# Nanobody edits against a DUF7344 domain-containing protein from Halobacteriales

An aspartate near the end of a target helix is the most distinctive residue of this site: an arginine and a glutamate follow it directly in the chain, and two more arginines lie on another helix nearby. A binder here meets both signs of charge within a small area, next to greasy leucine and valine surface. The target is a DUF7344 domain-containing protein from Halobacteriales, and the binder is a nanobody.

Every structure and every ranking on this page is computed; none comes from an experiment.

Target sequence: MGTDRNGADGIPDVLVDTSIDESVFRALSERPRRYALYVLLDRESIETSELADILTGWLYAAGHGMAGLEEHERVRRDLHHVHLPMLVDAGLVECDEAYTVVELSALRVRVLELLQWSRAYERETSRDVRSTTDYRSGEV

Starting nanobody sequence: QVQLQESGGGLVQAGGSLRLSCAASGNIRSLGYMGWYRQAPGKEREFVAAINTRGSADYADSVKGRFTISRDNAKNTVYLQMNSLKPEDTAVYYCASIVGSYWGQGTQVTVSS

Computed backbone of the complex, before any changes:
Amino acid sequence: MGTDRNGADGIPDVLVDTSIDESVFRALSERPRRYALYVLLDRESIETSELADILTGWLYAAGHGMAGLEEHERVRRDLHHVHLPMLVDAGLVECDEAYTVVELSALRVRVLELLQWSRAYERETSRDVRSTTDYRSGEV
Amino acid sequence: QVQLQESGGGLVQAGGSLRLSCAASGNIRSLGYMGWYRQAPGKEREFVAAINTRGSADYADSVKGRFTISRDNAKNTVYLQMNSLKPEDTAVYYCASIVGSYWGQGTQVTVSS
Repeated sequence: MGTDRNGADGIPDVLVDTSIDESVFRALSERPRRYALYVLLDRESIETSELADILTGWLYAAGHGMAGLEEHERVRRDLHHVHLPMLVDAGLVECDEAYTVVELSALRVRVLELLQWSRAYERETSRDVRSTTDYRSGEV
Repeated sequence: QVQLQESGGGLVQAGGSLRLSCAASGNIRSLGYMGWYRQAPGKEREFVAAINTRGSADYADSVKGRFTISRDNAKNTVYLQMNSLKPEDTAVYYCASIVGSYWGQGTQVTVSS
């Protein structure tokens, strides 16, 4: 009986897929970055100001209705200074020098599939989360 | 609702070429990433090629250099040019809108030795 090849015994062969690396997982660790990617799955390209509007709506959607100017400005600022640079560094998006337009990068299919699964999972989870508001306080 | 219809399959000798087409119809705003998958008898469906709306492509290693994916956004059509075909390329080829999770019915490609 020889040694079985499976992922439980060590570093599995599936982890040699260089289309997914640690920076991709780090990029996915925060909701604003995941939501930006979900918008880009549909749009492939979007102006940063419009992306900020959409993200503000999604981040506050399960709360009591309205993001004000302060919330929008915080999302826009964080998008520009933190989230877009991290997404660019991970190779997931491309931006012009002024960060006025965001484009989805040419993704390997495994990365694209990961993003689609993540979106599908969050759509189901967001239906459950809509019955609680505590995660929204203090997050943005 | 989007419908995808493949065409261009058939029987071809090893070393030959085929061009598959995938026409999209229905309520189309943007197809996004389009791709080709294939399934040989007794095997799982596997990725072949994908292309974004701007024409940037990704390929499975087994077909790189032999297959070319392209698209005509005005016609809502995606193509797979298959050159230097081998018997192991024999499969049913499926077109997909990867993000929308729409699939075609498939077209048979058979490569004889």

Numbering runs sequentially along each chain as shown, not by an antibody scheme. The aspartate is Asp42, followed by Arg43 and Glu44; the other two arginines are Arg119 and Arg123. The "parent sequence" is the best design so far, and each candidate is compared with it.

## T53A

Thr53 sits in CDR2 of the nanobody, where it hydrogen-bonds to target Glu44 and rests against it. The edit trims it to alanine.

The candidate ranks lower, and the parent sequence stays as it is. The model no longer places the complex with confidence, so no new contacts can be read. A likely reason is that alanine has no hydroxyl to offer Glu44.

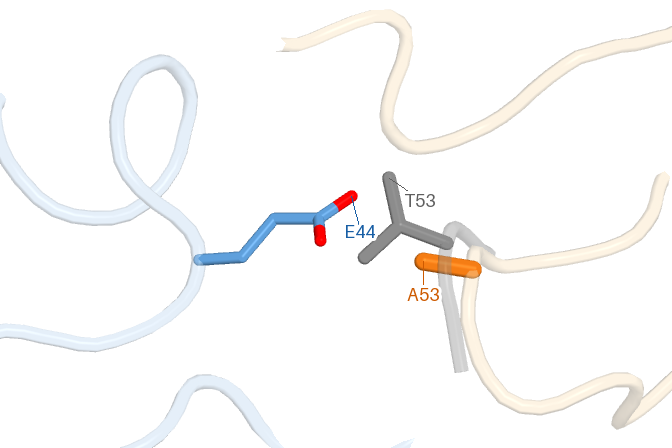
Close-up of T53A near target Glu44, with the old side chain in gray, the new one in orange and the target in blue. In every panel, a dashed line is a polar contact in that particular model; the text follows the consensus of the predictions, so the two can differ.

## I28T, T53A, D58S and V99T

This candidate makes four edits at once. Ile28, in CDR1, has no steady target contact. Thr53 holds Glu44 as before. Asp58, in CDR2, forms a salt bridge with target Arg108 and hydrogen-bonds to the backbone of Val109. Val99, in CDR3, lies against Leu41.

The combination is superior by the score and becomes the parent sequence. The modelled pose shifts. Ala53 now reaches Glu44 through its own backbone, and Ser58 gives up the salt bridge but hydrogen-bonds to the backbone of Leu107. Thr99 touches Leu41 and Asp42, hydrogen-bonds to Asp42, and makes a backbone hydrogen bond to Arg123. Tyr33 and Gly32 also gain backbone pairing with Leu41 and Asp42. Threonine's hydroxyl probably suits polar Asp42 better than valine does, but the four edits cannot be credited separately.

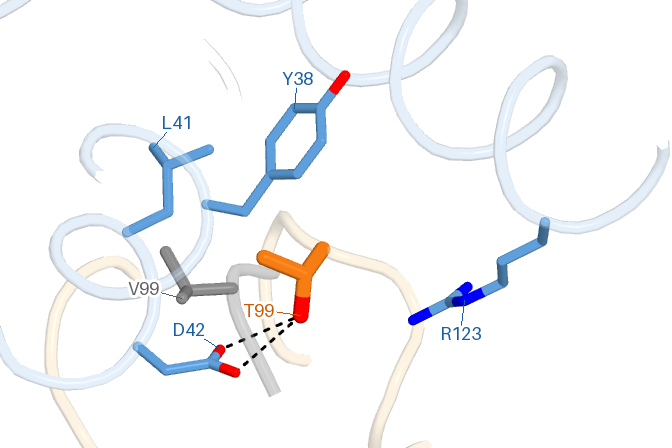
Close-up of V99T with target Tyr38, Leu41, Asp42 and Arg123, the old binder laid onto the new pose.

## S30N and M34L

Both edits fall in CDR1. Ser30 only grazes target Asp42 and Arg43, while Met34 makes no steady contact with the target.

This candidate is predicted to bind far better, and it becomes the parent sequence. Asn30 pairs backbone to backbone with Glu44, and its side chain hydrogen-bonds to the backbone of Glu44 and Ser45. Thr99 gains contact with Tyr38, and Ser101 with Asp42, while Tyr33 loses touch with Leu107 and Arg54 with Glu103. Asparagine's longer polar side chain plausibly explains the new bonds at position 30. Leu34 still touches nothing steadily, and its share of the gain is unknown.

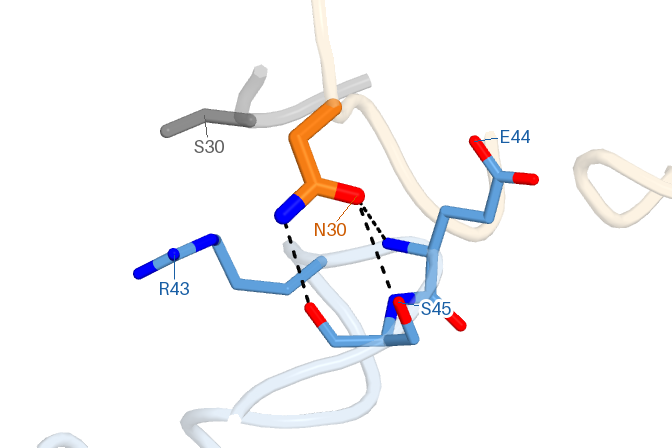
Close-up of S30N with target Arg43, Glu44 and Ser45, the old binder laid onto the new pose.

## A53S, S58A, T99S and S101R

Two edits are in CDR2 and two in CDR3. Ala53 rests on Glu44. Ser58 hydrogen-bonds to the backbone of Leu107 and touches Val109. Thr99 contacts Tyr38, Leu41 and Asp42, with a hydrogen bond to Asp42, and Ser101 hydrogen-bonds to Asp42 too.

The set is predicted to destabilize the complex strongly, so the parent sequence is kept. Some contacts look attractive: Ser53 hydrogen-bonds to Glu44, and Arg101 forms a salt bridge with Asp42. Against that, Ala58 cannot make the side-chain bond to Leu107, Asn30 loses its side-chain bonds to Glu44 and Ser45, and Tyr33 loses its backbone pairing with Leu41. One possible cost is that Arg101 brings positive charge towards Arg119 and Arg123, but the contacts do not show which edit does the harm.

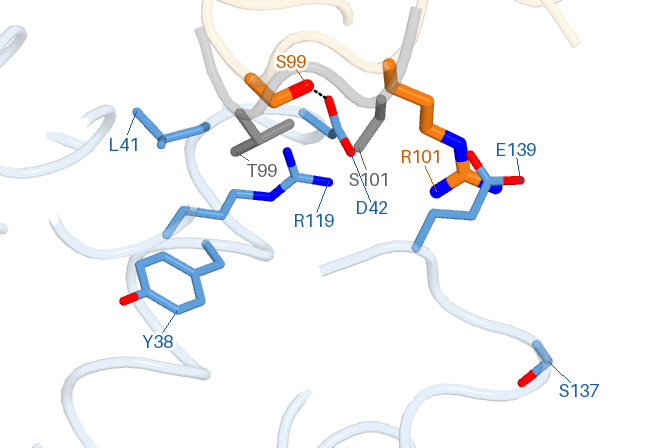
Close-up of T99S and S101R with target Tyr38, Leu41, Asp42, Arg119, Ser137 and Glu139.

## N52D and Y59N

Both residues lie in CDR2 at the margin of the contact area. Asn52 makes slight contact with target Ala106, and Tyr59 with Val109.

The pair is computed to be highly unfavorable, and the parent sequence does not change. No reliable interface remains to inspect. Asn59 gives up aromatic surface beside Val109, which may contribute, but the two edits are not separated here.

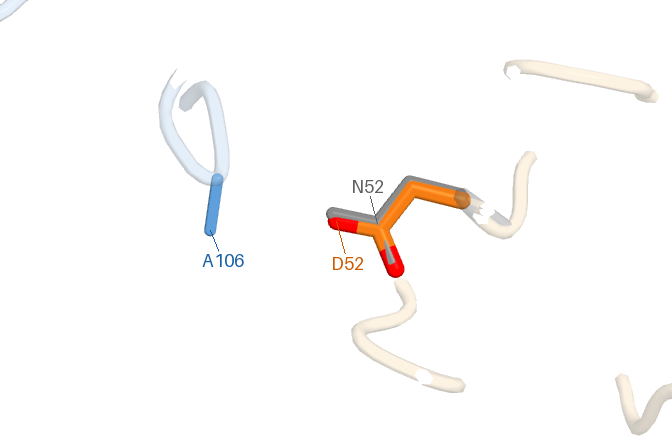
Close-up of N52D near target Ala106, the variant laid onto the earlier design's pose.

## S58I

Ser58 bonds through its side chain to the backbone of Leu107 and touches Val109. Isoleucine replaces that small polar group with a larger, greasy one.

By the score this candidate is far inferior, and the parent sequence stands. The predicted complex loses its definition. Isoleucine cannot replace the side-chain hydrogen bond, which is the likeliest cost, even with hydrophobic Val109 close by.

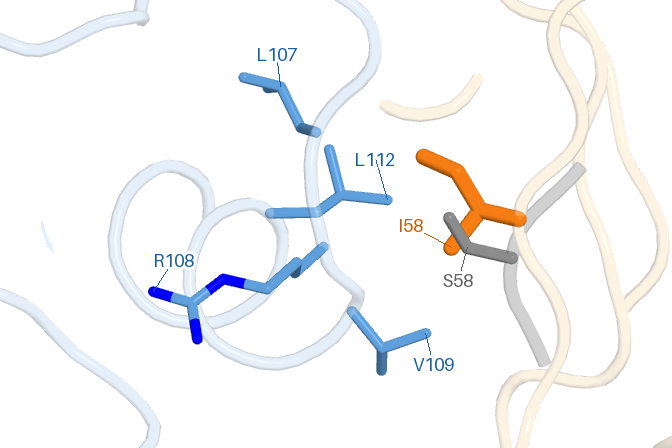
Close-up of S58I with target Leu107, Arg108, Val109 and Leu112.

## N30M and S58I

Here S58I returns alongside an edit at Asn30, the CDR1 residue that bonds to the backbone of Glu44 and Ser45.

The candidate ranks much lower than the parent sequence, which is retained. Neither new side chain has a dependable position. Methionine cannot form asparagine's side-chain hydrogen bonds, but S58I is damaging by itself, so this result says little about N30M.

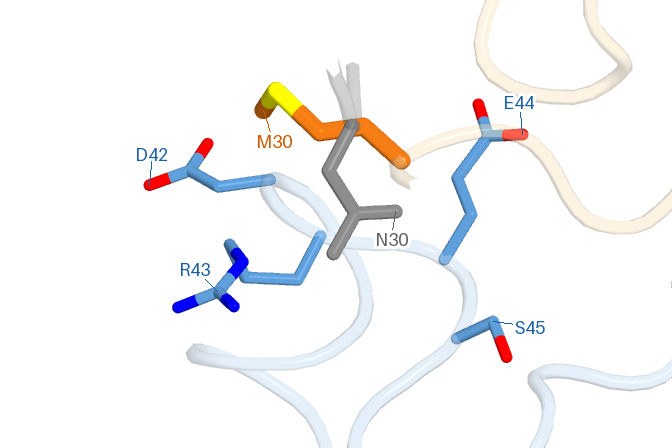
Close-up of N30M with target Asp42, Arg43, Glu44 and Ser45.

## N30F and G32E

Asn30 is edited again, now to phenylalanine. Its CDR1 neighbor Gly32, which has no side chain, pairs backbone to backbone with Asp42 and becomes glutamate.

The double edit is predicted to bind far worse, and the parent sequence carries on. The modelled interface is not trustworthy enough to describe. Glu32 would put a negative charge near Asp42, a plausible source of repulsion, though N30F could be just as responsible.

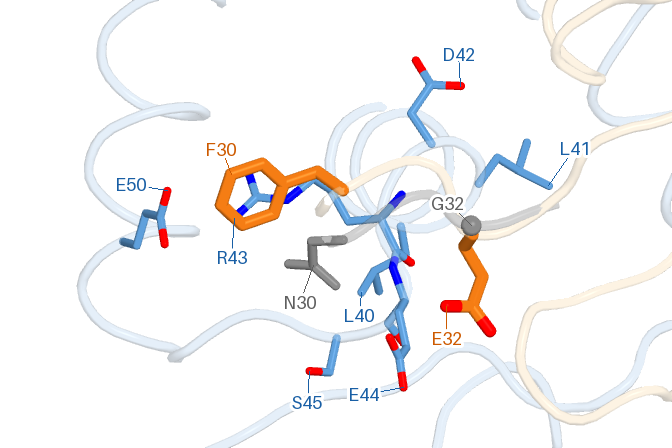
Close-up of N30F and G32E with target Leu40, Leu41, Asp42, Arg43, Glu44, Ser45 and Glu50.

## Y33F

Tyr33, in CDR1, pairs with the backbone of Leu41, lies against Leu41, Leu104 and Leu112, and uses its side chain to hydrogen-bond to the backbone of Leu107. Phenylalanine keeps the ring and drops only the hydroxyl.

This single edit is predicted to destabilize the complex severely, leaving the parent sequence in place. The model finds no well-supported arrangement. Since the hydroxyl is all that is removed, the lost bond to Leu107 is the natural suspect.

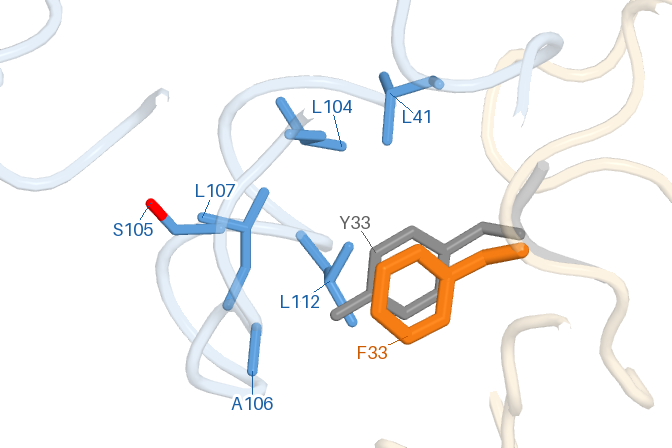
Close-up of Y33F with target Leu41, Leu104, Ser105, Ala106, Leu107 and Leu112, the variant laid onto the earlier design's pose.

## T99S

Thr99 touches Tyr38, Leu41 and Asp42 and hydrogen-bonds to Asp42. Serine keeps the hydroxyl but loses a methyl group.

The candidate ranks level with the parent sequence, which is not replaced. Ser99 keeps Leu41 and the bond to Asp42 but no longer contacts Tyr38. The preserved hydroxyl probably accounts for the small effect.

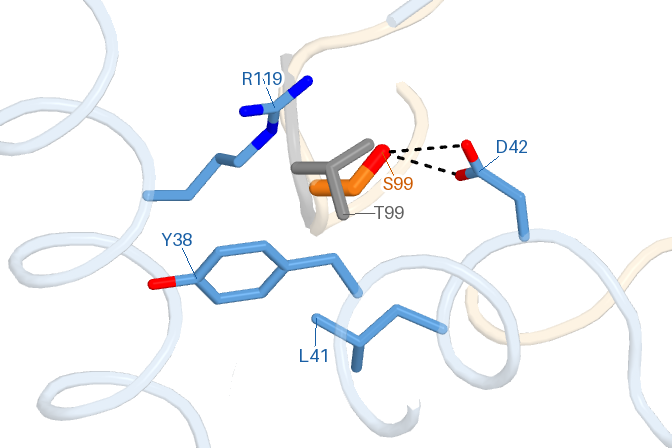
Close-up of T99S with target Tyr38, Leu41, Asp42 and Arg119.

## R29Y, G32T, R54H and Y59M

Arg29 has no steady contact, Gly32 pairs with the backbone of Asp42, and Tyr59 just reaches Val109. Arg54, in CDR2, forms a salt bridge with Glu103 and hydrogen-bonds to the backbone of Leu104.

Together the four edits are computed to be strongly unfavorable, and the parent sequence remains. No interface can be read with confidence. Histidine is shorter than arginine and often uncharged, so R54H may weaken the link to Glu103, but the blame cannot be assigned.

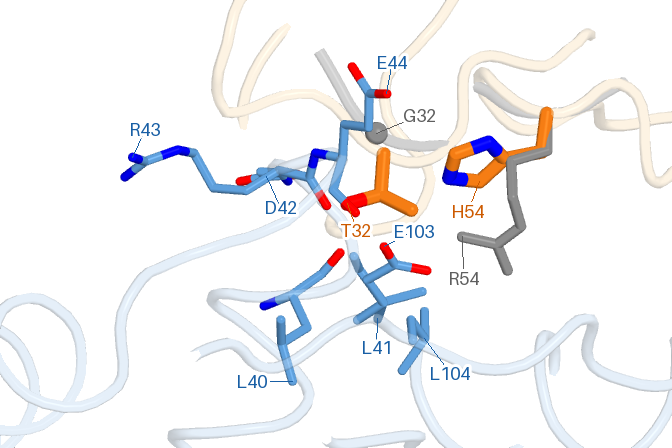
Close-up of G32T and R54H with target Leu40, Leu41, Asp42, Arg43, Glu44, Glu103 and Leu104, the variant laid onto the earlier design's pose.

## S101D

Ser101, in CDR3, hydrogen-bonds to Asp42. Aspartate would add a negative charge beside that acid, with Arg119 and Arg123 also in the neighborhood.

The candidate ranks higher and becomes the parent sequence. Asp101 forms salt bridges with both arginines while sitting near Asp42, an uncomfortable like-charge contact. Attraction to two positive residues apparently outweighs repulsion from one negative one. Arg54 regains contact with Glu103 and Ile98 gains Leu112, while Thr99 loses its contact and hydrogen bond with Asp42.

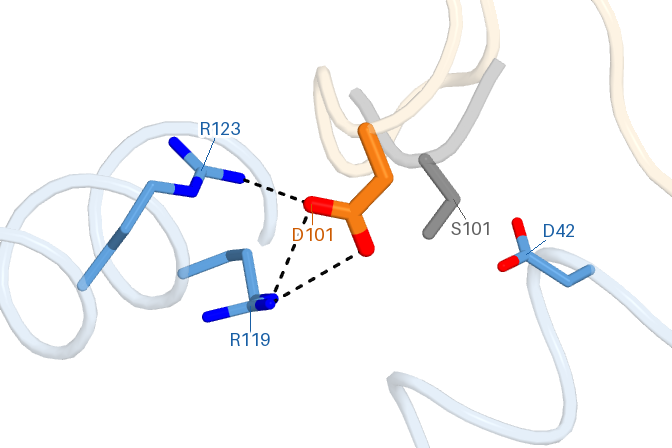
Close-up of S101D with target Asp42, Arg119 and Arg123.

## R29Y, Y33L, Y59D and T99Y

Arg29 brushes Arg43, and Tyr59 lightly meets Val109. Tyr33 keeps its leucine contacts and its bond to the backbone of Leu107. Thr99 now touches Tyr38, Leu41 and Arg119 and makes a backbone hydrogen bond to Arg123.

The combination is far inferior by the score, so the parent sequence persists. Its contacts cannot be resolved. Leu33 lacks both the ring and the hydroxyl of tyrosine, a likely loss, though three other edits accompany it.

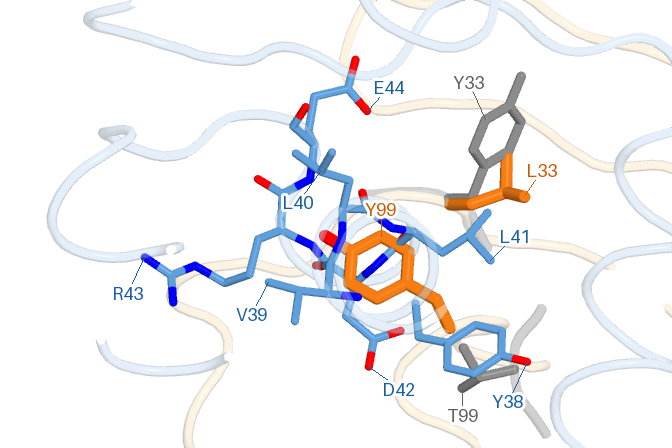
Close-up of T99Y and Y33L with target Tyr38, Val39, Leu40, Leu41, Asp42, Arg43 and Glu44, the variant laid onto the earlier design's pose.

## N52E

Asn52 now rests against Glu44. The edit swaps its neutral amide for a longer, negatively charged side chain.

On its own, N52E is predicted to bind far worse, and the parent sequence is unchanged. The pose becomes unreliable. Repulsion between two glutamates is a reasonable explanation.

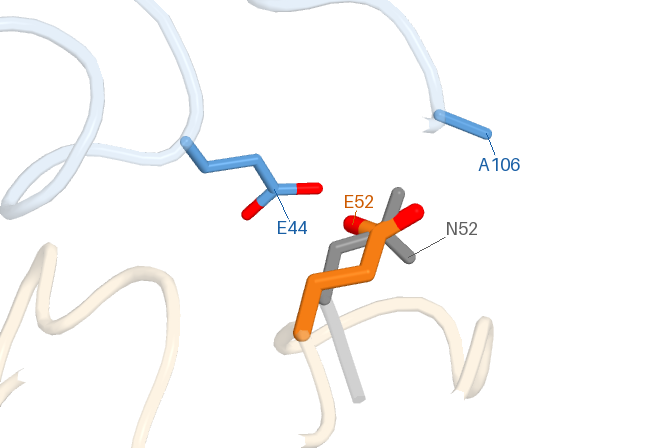
Close-up of N52E with target Glu44 and Ala106.

## R29N, Y33L, S97Y and I98T

Arg29 and Ser97 make only marginal contact, with Arg43 and Asp42 respectively. Tyr33 is as described above. Ile98, in CDR3, lies against Leu41 and Leu112 and makes a backbone hydrogen bond to Gln116.

This group is predicted to destabilize the complex greatly, and the parent sequence holds. No contact survives with confidence. Y33L and I98T both remove hydrophobic bulk facing leucines, which may matter, but their effects are not separated.

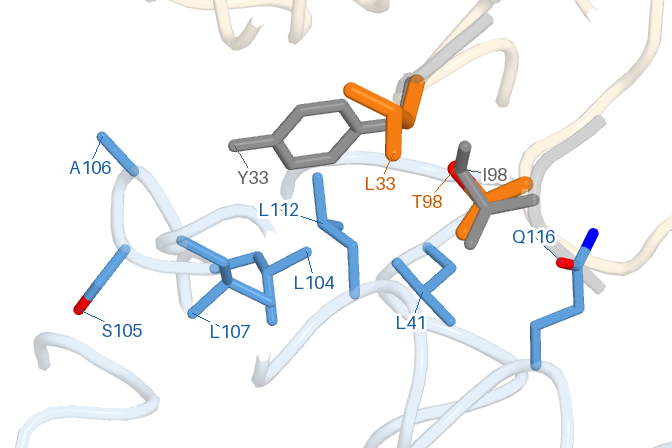
Close-up of Y33L and I98T with target Leu41, Leu104, Ser105, Ala106, Leu107, Leu112 and Gln116, the variant laid onto the earlier design's pose.

## G32D and Y33R

Gly32 pairs with the backbone of Asp42, and Tyr33 sits among Leu41, Leu104 and Leu112. Both edits introduce charge.

The candidate ranks far lower, and the parent sequence is kept. The model offers no firm placement. Asp32 would approach Asp42 with like charge and Arg33 would put charge among leucines; either could be costly.

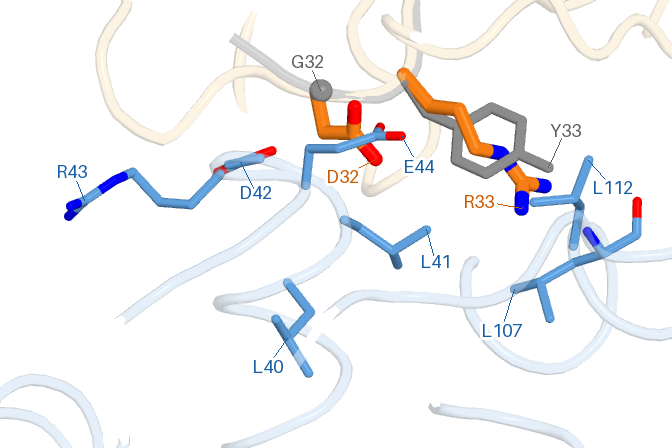
Close-up of Y33R and G32D with target Leu40, Leu41, Asp42, Arg43, Glu44, Leu107 and Leu112, the variant laid onto the earlier design's pose.

## The best design

The overall best is the S101D candidate. It differs from the starting nanobody by I28T, S30N, M34L, T53A, D58S, V99T and S101D, and ranks far higher than that start.

Best sequence: QVQLQESGGGLVQAGGSLRLSCAASGNTRNLGYLGWYRQAPGKEREFVAAINARGSASYADSVKGRFTISRDNAKNTVYLQMNSLKPEDTAVYYCASITGDYWGQGTQVTVSS

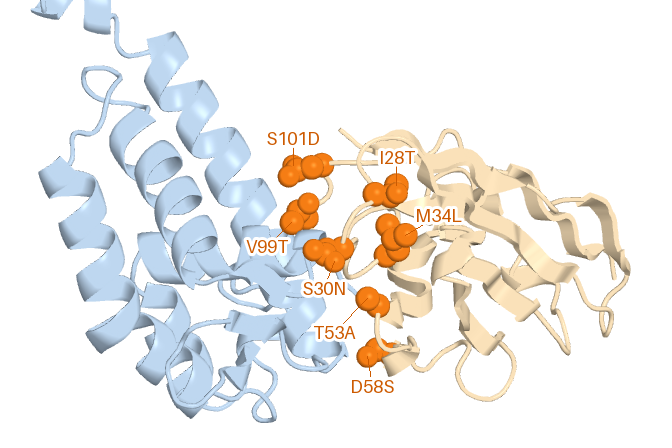
The whole final complex, with the target in pale blue, the binder in pale orange, and side chains that differ from the start as orange spheres.

## What this target wants from a binder

The predictions favor a tyrosine at position 33, with its ring among Leu41, Leu104 and Leu112 and its hydroxyl bonded to the backbone of Leu107. Removing the hydroxyl alone is enough to spoil the modelled complex. Beside it, they favor glycine at 32, although every replacement there arrives with other edits.

Around Glu44, neutral or positive groups look best: Asn30, Asn52, Ala53 through its backbone, and Arg54, which also reaches Glu103. An acid at 52 is clearly disfavored. Position 53 depends on context, since T53A ranks lower alone yet belongs to the best design. The case for Asn30 and Arg54 over their replacements is less certain, because those were never tested alone.

Near Leu107 and Val109, a small polar serine at 58 is favored over isoleucine. In CDR3, Ile98 supplies greasy contact, position 99 accepts threonine or serine, and Asp101 answers Arg119 and Arg123. The main things to avoid are extra negative charge near Glu44 and, less certainly, near Asp42 unless arginines compensate, and greasy side chains where a small polar one bonds to the target's backbone.